The starting design is a nanobody that sits against strands and a neighbouring loop of CoA pyrophosphatase from Psychrosphaera, using all three CDRs and part of its framework.

Target sequence: MTPTEFASRLCLRPFSDENESDYGRFGPATPLKRAAVLIPVINRESGLHILLTQRANHLRNHPGQISFPGGKHDEVDDTLTDTAIRESEEEIGLNTRKIQPLGWLPELHTVSHFTMSPLVALVDGNQTFVANEDEVSDIFEVPLAYLMARKHQFYLTPEWQGKPSKIHFIRFENKLIWGATAAILQKLIRHIE

Starting nanobody: QVQLQESGGGLVQAGGSLRLSCAASGSLSSIDVLGWYRQAPGKQRELVAVIIDGGTLYADSVKGRFTISRDNAKNTVYLQMDSLRPEDTAVYYCNAQIFRGGQRDYWGQGTQVTVSS

A model of the two together, with the target as the first chain:
């Protein structure tokens, strides 16, 4: 898939109205704090890749989990786009002049009382990413074609409080992607396939 | 192939505690998701808790009362159940999921937990 085809599928297709329950809250009952993540799409000679991080093991929340770069909205941010870009620069040294925002995926309501807004962006691969060791223990890329292959996509379907739910998983090498990150990847994959 | 054997079930009064154990054949490090499920009479089997590399997940009905853990040296996963209620009465099953070469799951035979009022 080319960057142009990816952008076309992302931007010109309506999102599904399917009410699939992923770990998060079922609708807003109280005010939620806002967070944004960046979904960095990198055009490599081998095809499109998605950049991901592994959280540092000493972090209080979700230590060692696979995540997108991003974080909480801060008063210095004028928009959630600014949040995603600022946190990506801080966590992985992303060159902010080498980002082309494409669009937003639907927001996710997390069990940690955040509304998470995922920004999809083309990111120029002609740069060096550097992990901020206080927050990130690893930076890696997964081929988009790998993520889109159904044989790498797994799930559990528990019934929570009498309602069916899905917990999504993607295995890449020695890494298991799950939780909010896997849920976001599934929404992207289903949207562009 | 993974074999799972549960133990630690029994009868307990409401407000009491039990610890379930699940012994696995082979190394726990080859398993992607370890979990506990339960099935009350006349109901479908439901997930209670899972332990995954990098975290845990609990059903809302048990959050704060139950704790899943594992001991890799003993190839054993545990479910510590505190503040037990009569609605926790069920057969509890250990489960292992492997996401290599497809999705494969393995179940124990179950252990009965009965919470009297």
């Amino acid at each position: 898939m080319t960057p142009t085809e990816f952008a076309s599928r992302l931007c010109l297709r309506p999102f599904s109205d399917e009410n699939e329950s992923d770990y998060g809250r079922f609708g807003p009952a109280t005010p939620l704090k806002r967070a944004a993540v960046l979904i960095p799409v990198i055009n490599r000679e081998s095809g499109l890749h998605i950049l991901l991080t592994q959280r540092a093991n000493h972090l209080r929340n979700h230590p060692g989990q696979i995540s997108f770069p991003g974080g909480k909205h801060d008063e210095v941010d004028d928009t959630l786009t600014d949040t995603a870009i600022r946190e990506s620069e801080e966590e992985i040294g992303l060159n902010t002049r080498k980002i082309q925002p494409l669009g937003w995926l639907p927001e996710l309501h997390t069990v940690s009382h955040f509304t998470m807004s995922p920004l999809v962006a083309l990111v120029d691969g002609n740069q060096t990413f550097v992990a901020n060791e206080d927050e990130v223990s690893d930076i890696f890329e997964v081929p988009l074609a790998y993520l889109m292959a159904r044989k790498h996509q797994f799930y559990l379907t528990p019934e929570w409080q009498g309602k069916p739910s899905k917990i999504h998983f993607i295995r890449f090498e020695n890494k298991l992607i799950w939780g909010a990150t896997a849920a976001i990847l599934q929404k992207l994959i289903r949207h562009i396939e | 192939q993974v074999q799972l054997q549960e133990s630690g079930g029994g009868l307990v009064q409401a407000g009491g505690s039990l610890r379930l154990s699940c012994a696995a054949s082979g190394s726990l490090s080859s398993i992607d998701v370890l979990g506990w499920y339960r099935q009350a009479p006349g109901k479908q089997r439901e997930l209670v808790a899972v332990i995954i590399d990098g975290g845990t997940l609990y059903a809302d009905s048990v959050k704060g009362r139950f704790t899943i853990s594992r001991d890799n040296a003993k190839n054993t996963v545990y479910l510590q159940m505190d503040s037990l209620r009569p609605e926790d009465t069920a057969v509890y099953y250990c489960n292992a999921q492997i996401f290599r070469g497809g999705q494969r799951d393995y179940w124990g035979q179950g252990t009965q937990v009965t919470v009297s009022s």

Numbering runs sequentially along each chain, not by an antibody scheme. Binder V33, I52 and F99 gather around target F169, and binder D32 forms a salt bridge with target R171. Binder L47, A59 and D60 meet the target loop spanning P158 to Q161. The structures are computed, and every binding outcome is a prediction about the interface rather than a measurement. Each trial mutates the best binder so far, called the template.

## Trial 1: positions 55 and 59

Carrying G to R at position 55 and A to L at position 59, the binder has better predicted binding than the starting design. Where glycine only grazes the target, R55 lies against target H62, P63 and W178 and hydrogen bonds to the P63 backbone. Position 59 trades target W160 for Q161, and the framework gains contacts with target P158 and E159. Arginine's reach plausibly helps, though neither mutation is tested alone. Both enter the template.

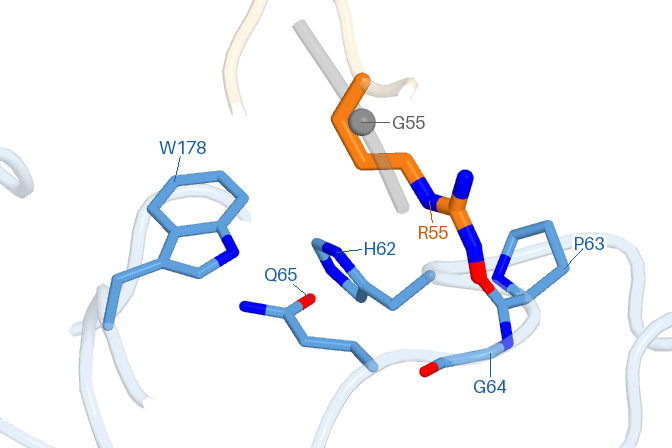
G to R at position 55, with the old side chain gray, the new one orange, and target residues including H62, P63 and W178 blue. Only one of the repeated predictions is pictured each time, with dashes for its possible hydrogen bonds; some don't hold up in repeat predictions, and the text doesn't count them.

## Trial 2: positions 33, 52, 55 and 59

The binder with V to T at position 33, I to L at 52, R to L at 55 and L to G at 59 is predicted to underperform the template. In a shifted pose, T33 loses target F169, L55 lacks arginine's hydrogen bond, and G59 has no stable partner. Both new leucines find hydrophobic contacts, apparently too little compensation.

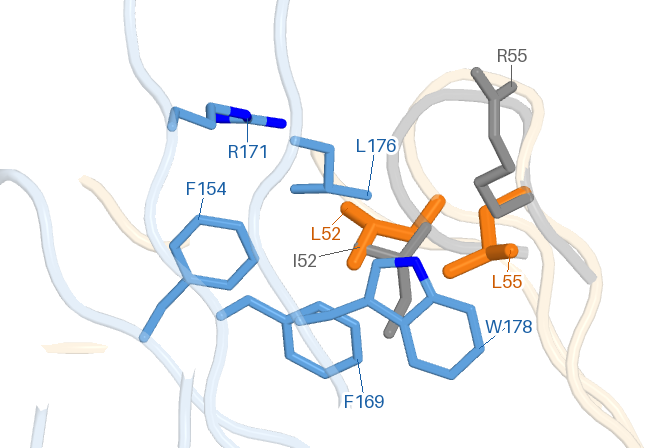
R to L at position 55 and I to L at 52 near target F169, L176 and W178, with the old binder overlaid on the new pose.

## Trial 3: positions 33 and 97

The variant with V to H at position 33 and Q to L at position 97 shows much poorer predicted binding. These residues leave target F169 and L156, respectively, and both meet target L176 in a different pose. Histidine may be too bulky or polar for valine's place.

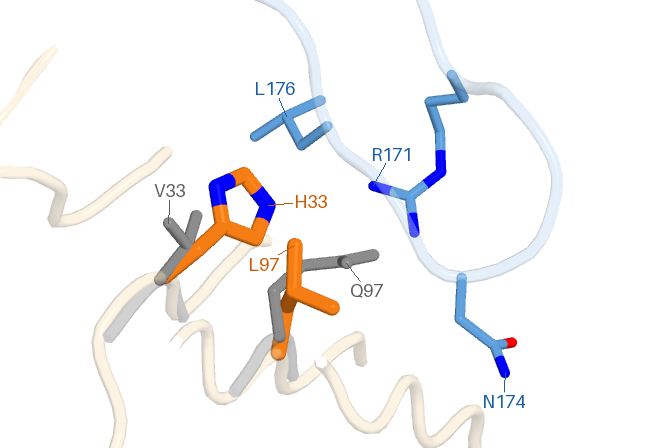
V to H at position 33 and Q to L at 97 near target R171, N174 and L176, with the old binder overlaid on the new pose.

## Trial 4: positions 33 and 53

Combining V to D at position 33 with D to N at position 53 is a large loss for predicted binding. No reliable pose emerges, so the new contacts are unknown. D53 has little contact to lose, which makes a charge in place of the valine against target F169 the likelier problem.

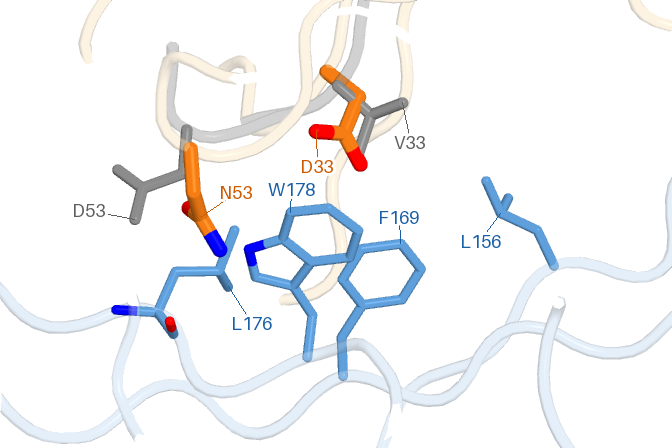
V to D at position 33 and D to N at 53, overlaid on the earlier pose near target L156, F169 and W178.

## Trial 5: positions 52 and 53

With I to F at position 52 and D to Y at position 53, modelled binding is severely impaired relative to the template. F52 keeps target F169 and W178, and Y53 reaches target L176, but framework contacts with target P158 and E159 are lost. The larger rings may keep the rest of the binder from seating.

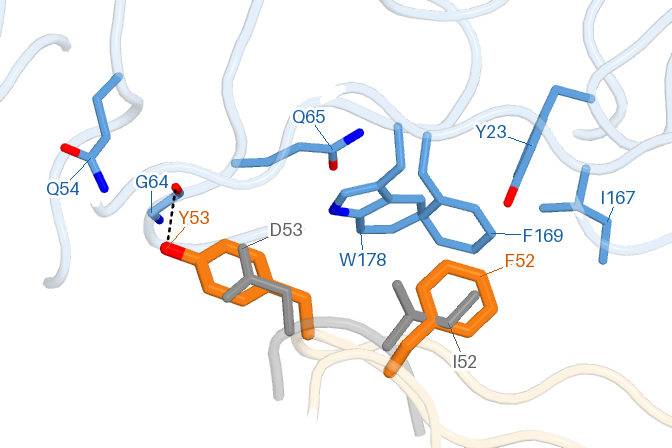
I to F at position 52 and D to Y at 53 near target Q65, F169 and W178.

## Trial 6: positions 59 and 99

The binder with L to Y at position 59 and F to L at position 99 is expected to fall far short of the template. Y59 only skims the target loop, where leucine rests on Q161, and several framework contacts there disappear. L99 keeps target F154 and F169 and makes a backbone hydrogen bond to target R171, but loses target L176. Either mutation could be responsible.

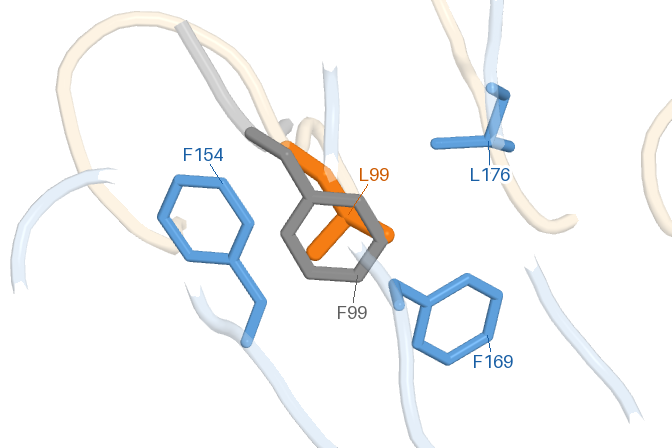
F to L at position 99 beside target F154, F169 and L176.

## Trial 7: positions 32, 59, 99 and 102

The variant with D to G at position 32, L to N at 59, F to L at 99 and G to A at 102 shows far weaker computed binding. It cannot be placed with confidence. Removing both the acid that pairs with target R171 and the ring against target F154 and F169 may cost too much anchoring.

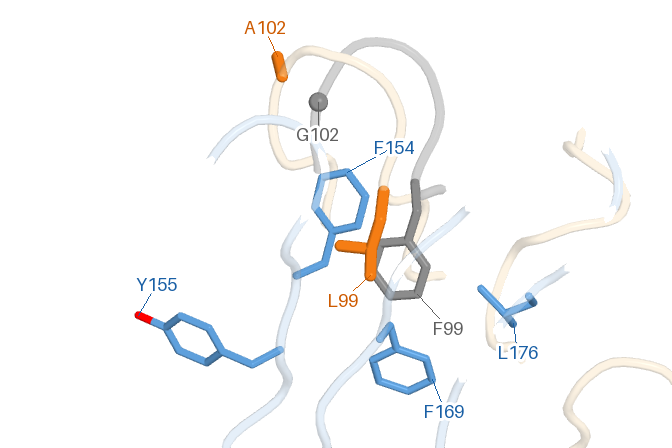
F to L at position 99 and G to A at 102, overlaid on the earlier pose near target F154 and F169.

## Trial 8: positions 55 and 99

R to L at position 55 together with F to Y at position 99 is a major predicted setback. The pose shifts, and L55 gives up target H62 and P63 while gaining target L176. Y99 keeps target F154 and hydrogen bonds to the target Y155 backbone, but leaves target F169 and L176. Its hydroxyl may be a poor fit for that nonpolar patch.

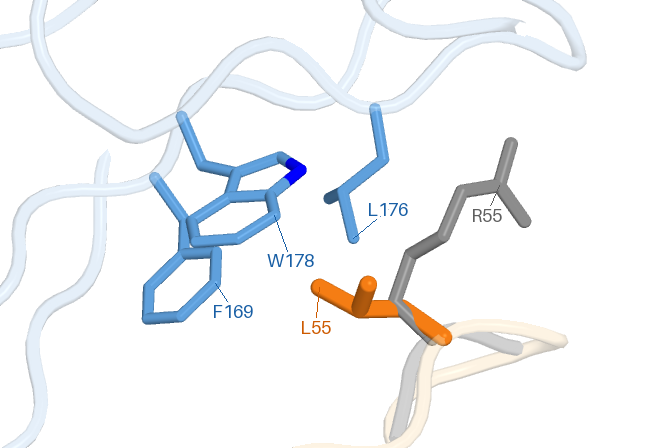
R to L at position 55 near target F169, L176 and W178, with the old binder overlaid on the new pose.

## Trial 9: positions 59, 97, 100 and 102

Carrying L to A at position 59, Q to H at 97, R to K at 100 and G to K at 102, the binder improves on the template in predicted binding. A59 returns to target W160, and H97 keeps glutamine's contact with target L156. R100 sits close to the likewise positive target R171, whereas K100, like K102, just brushes target F154. Relief of that repulsion is a reasonable explanation, though no mutation is isolated. All four go into the template.

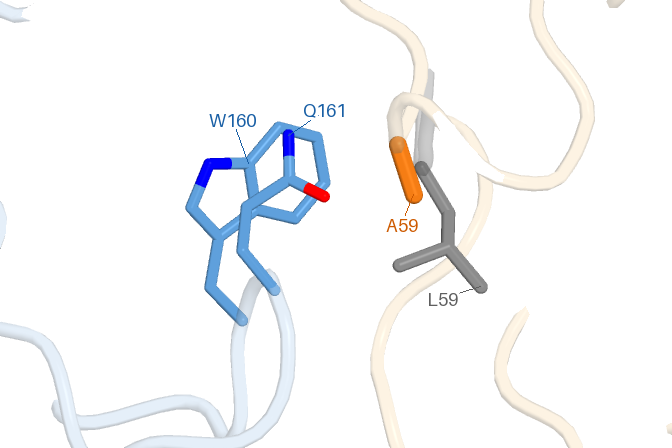
L to A at position 59 beside target W160 and Q161.

## Trial 10: positions 55 and 101

The binder with R to Y at position 55 and G to L at position 101 is predicted to trail the new template. Tyrosine still lies against target H62 and W178 but lacks the hydrogen bond that R55 now makes to H62. L101 remains peripheral. The missing bond may matter, as may the loss of glycine's flexibility in CDR3.

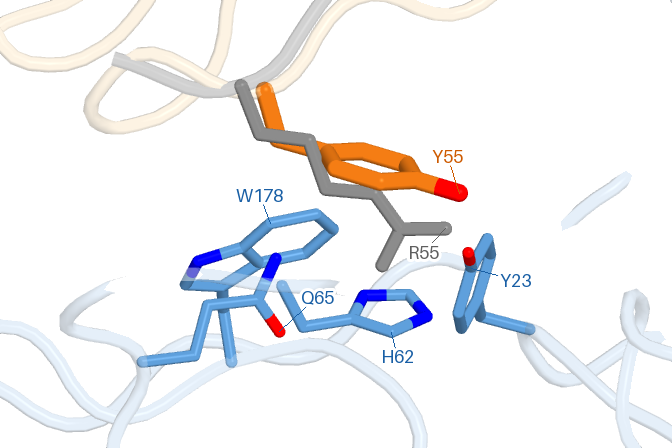
R to Y at position 55 among target Y23, H62, Q65 and W178.

## Trial 11: positions 52 and 102

The variant with I to V at position 52 and K to V at position 102 shows much worse modelled binding. Both positions keep their partners, so local contacts do not explain the drop. Farther away, framework contacts with target P158 and E159 vanish, perhaps because a shorter residue at 52 changes how the binder settles.

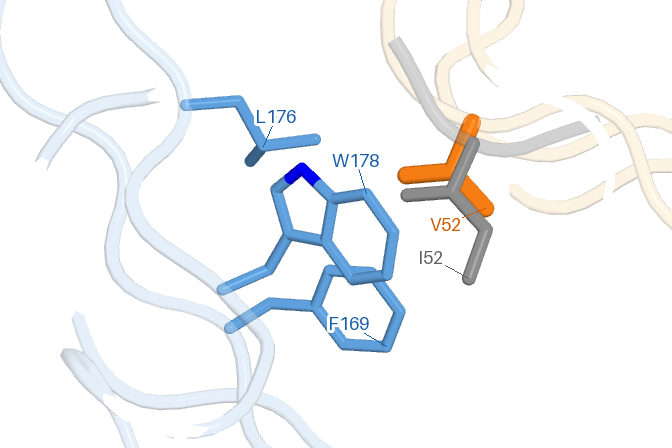
I to V at position 52 beside target F169, L176 and W178.

## Trial 12: positions 59 and 103

A to P at position 59 with Q to A at position 103 is roughly neutral for predicted binding. P59 keeps target W160 and adds target Q161. A103 still meets target F154 but loses the hydrogen bond to the target Y155 backbone, and binder D60 loses one to target Q161. Those bonds may be dispensable, or proline's packing may offset them. The template stays unchanged.

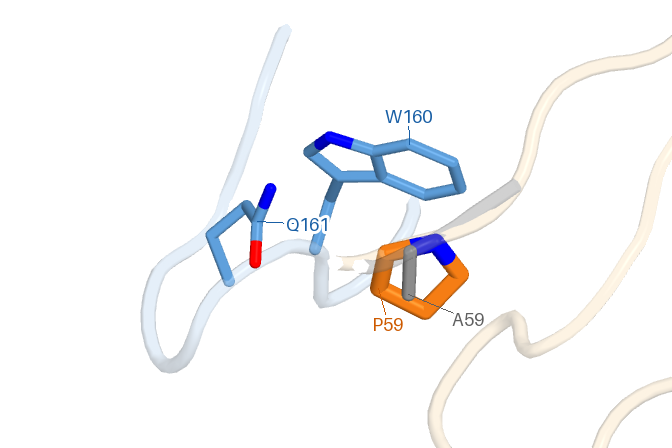
A to P at position 59 beside target W160 and Q161.

## Trial 13: positions 32, 52, 53 and 99

With D to Q at position 32, I to Y at 52, D to F at 53 and F to R at 99, computed binding is heavily impaired. There is no trustworthy pose to inspect. The mutations remove the charge that pairs with target R171, add a positive one nearby and enlarge CDR2, any of which could hurt.

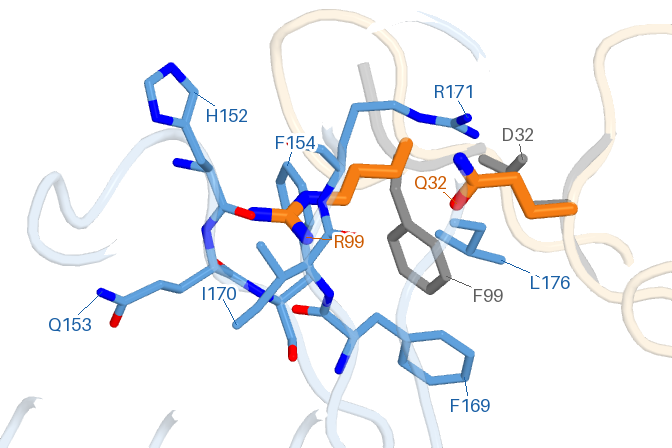
F to R at position 99 and D to Q at 32, overlaid on the earlier pose near target F154, F169 and R171.

## Trial 14: positions 52, 57, 58 and 103

The binder with I to T at position 52, L to V at 57, Y to S at 58 and Q to N at 103 is predicted to underperform the template by a wide margin. Its placement is uncertain. All four side chains shrink, and two normally rest on target W178, so lost hydrophobic packing is a likely contributor.

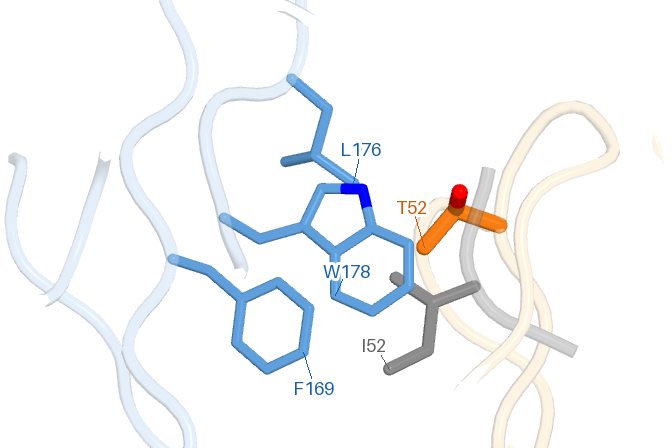
I to T at position 52 with target F169, L176 and W178.

## Trial 15: positions 57 and 99

The variant with L to I at position 57 and F to D at position 99 shows far poorer predicted binding, with no dependable pose. Isoleucine could disturb the contact with target W178, but the stronger suspect is a carboxylate replacing the ring against target F154, L156 and F169.

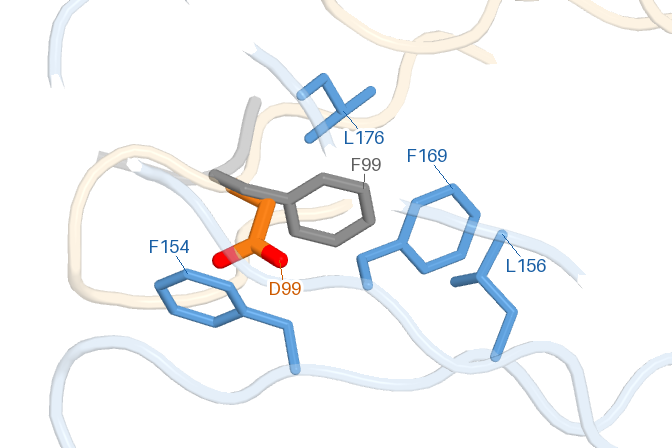
F to D at position 99, overlaid on the earlier pose near target F154, L156 and F169.

## Trial 16: positions 52 and 97

I to L at position 52 plus H to S at position 97 is a large computed loss for binding. L52 retains target F169 and W178, while the small serine scarcely reaches target L156. Binder Y37 and A59 also lose their packing against the target loop. Altered branching at 52, reduced bulk at 97, or both may loosen the fit.

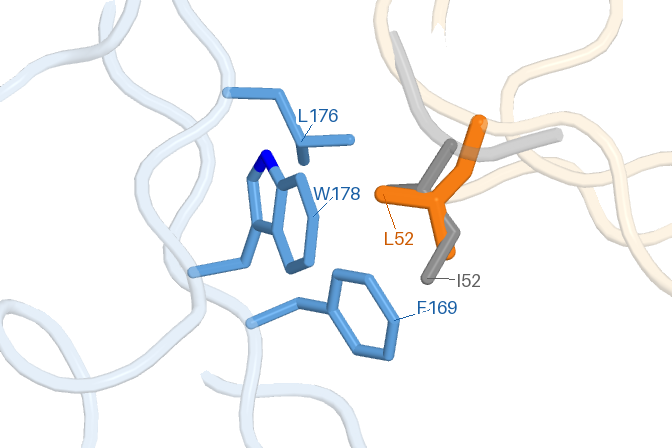
I to L at position 52 beside target F169, L176 and W178.

## Trial 17: positions 52, 57, 59 and 101

Carrying I to F at position 52, L to V at 57, A to S at 59 and G to A at 101, the binder is expected to bind far less well than the template. F52 keeps isoleucine's partners, but the pose shifts. V57 moves from target W178 to P158 and I167, S59 leaves target W160 to hydrogen bond with the E159 backbone, and A101 has no lasting contact. The new contacts apparently do not replace the old fit.

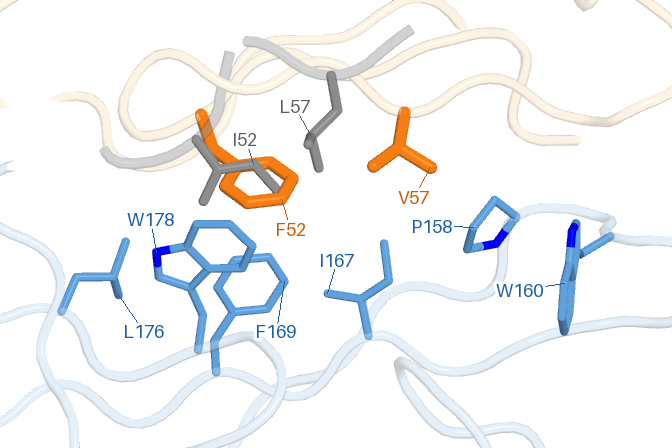
I to F at position 52 and L to V at 57 near target P158, I167, F169 and W178.

## The resulting design

The best design comes from trial 9, and its predicted binding is far better than the starting design's. It carries R55, H97, K100 and K102, with position 59 back to alanine, and its interface is modelled with confidence.

Final nanobody: QVQLQESGGGLVQAGGSLRLSCAASGSLSSIDVLGWYRQAPGKQRELVAVIIDGRTLYADSVKGRFTISRDNAKNTVYLQMDSLRPEDTAVYYCNAHIFKGKQRDYWGQGTQVTVSS

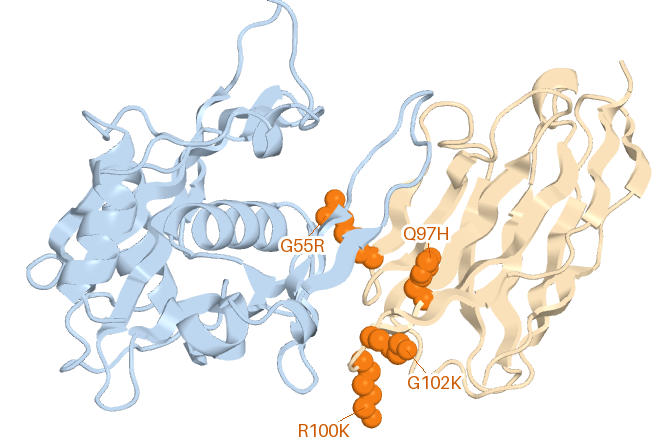
The whole final complex, with the target pale blue, the binder pale orange and side chains that differ from the start as orange spheres.

The predictions favor a closely fitted hydrophobic core around target F169: a small nonpolar valine at binder position 33, isoleucine at 52 and phenylalanine at 99. Every variant altering one of these fares worse, even with conservative replacements, although each also carries other mutations.

Around that core, they favor an acid at binder position 32 facing target R171, a long hydrogen-bonding arginine at 55 by target H62, leucine at 57 on target W178, and enough bulk at 97 to reach target L156. Binder positions 59 and 103 appear more forgiving. The things to avoid seem to be polarity or size changes in the core, positive charge crowding target R171, and mutations that pull binder Y37, E46 and L47 away from target P158 and E159.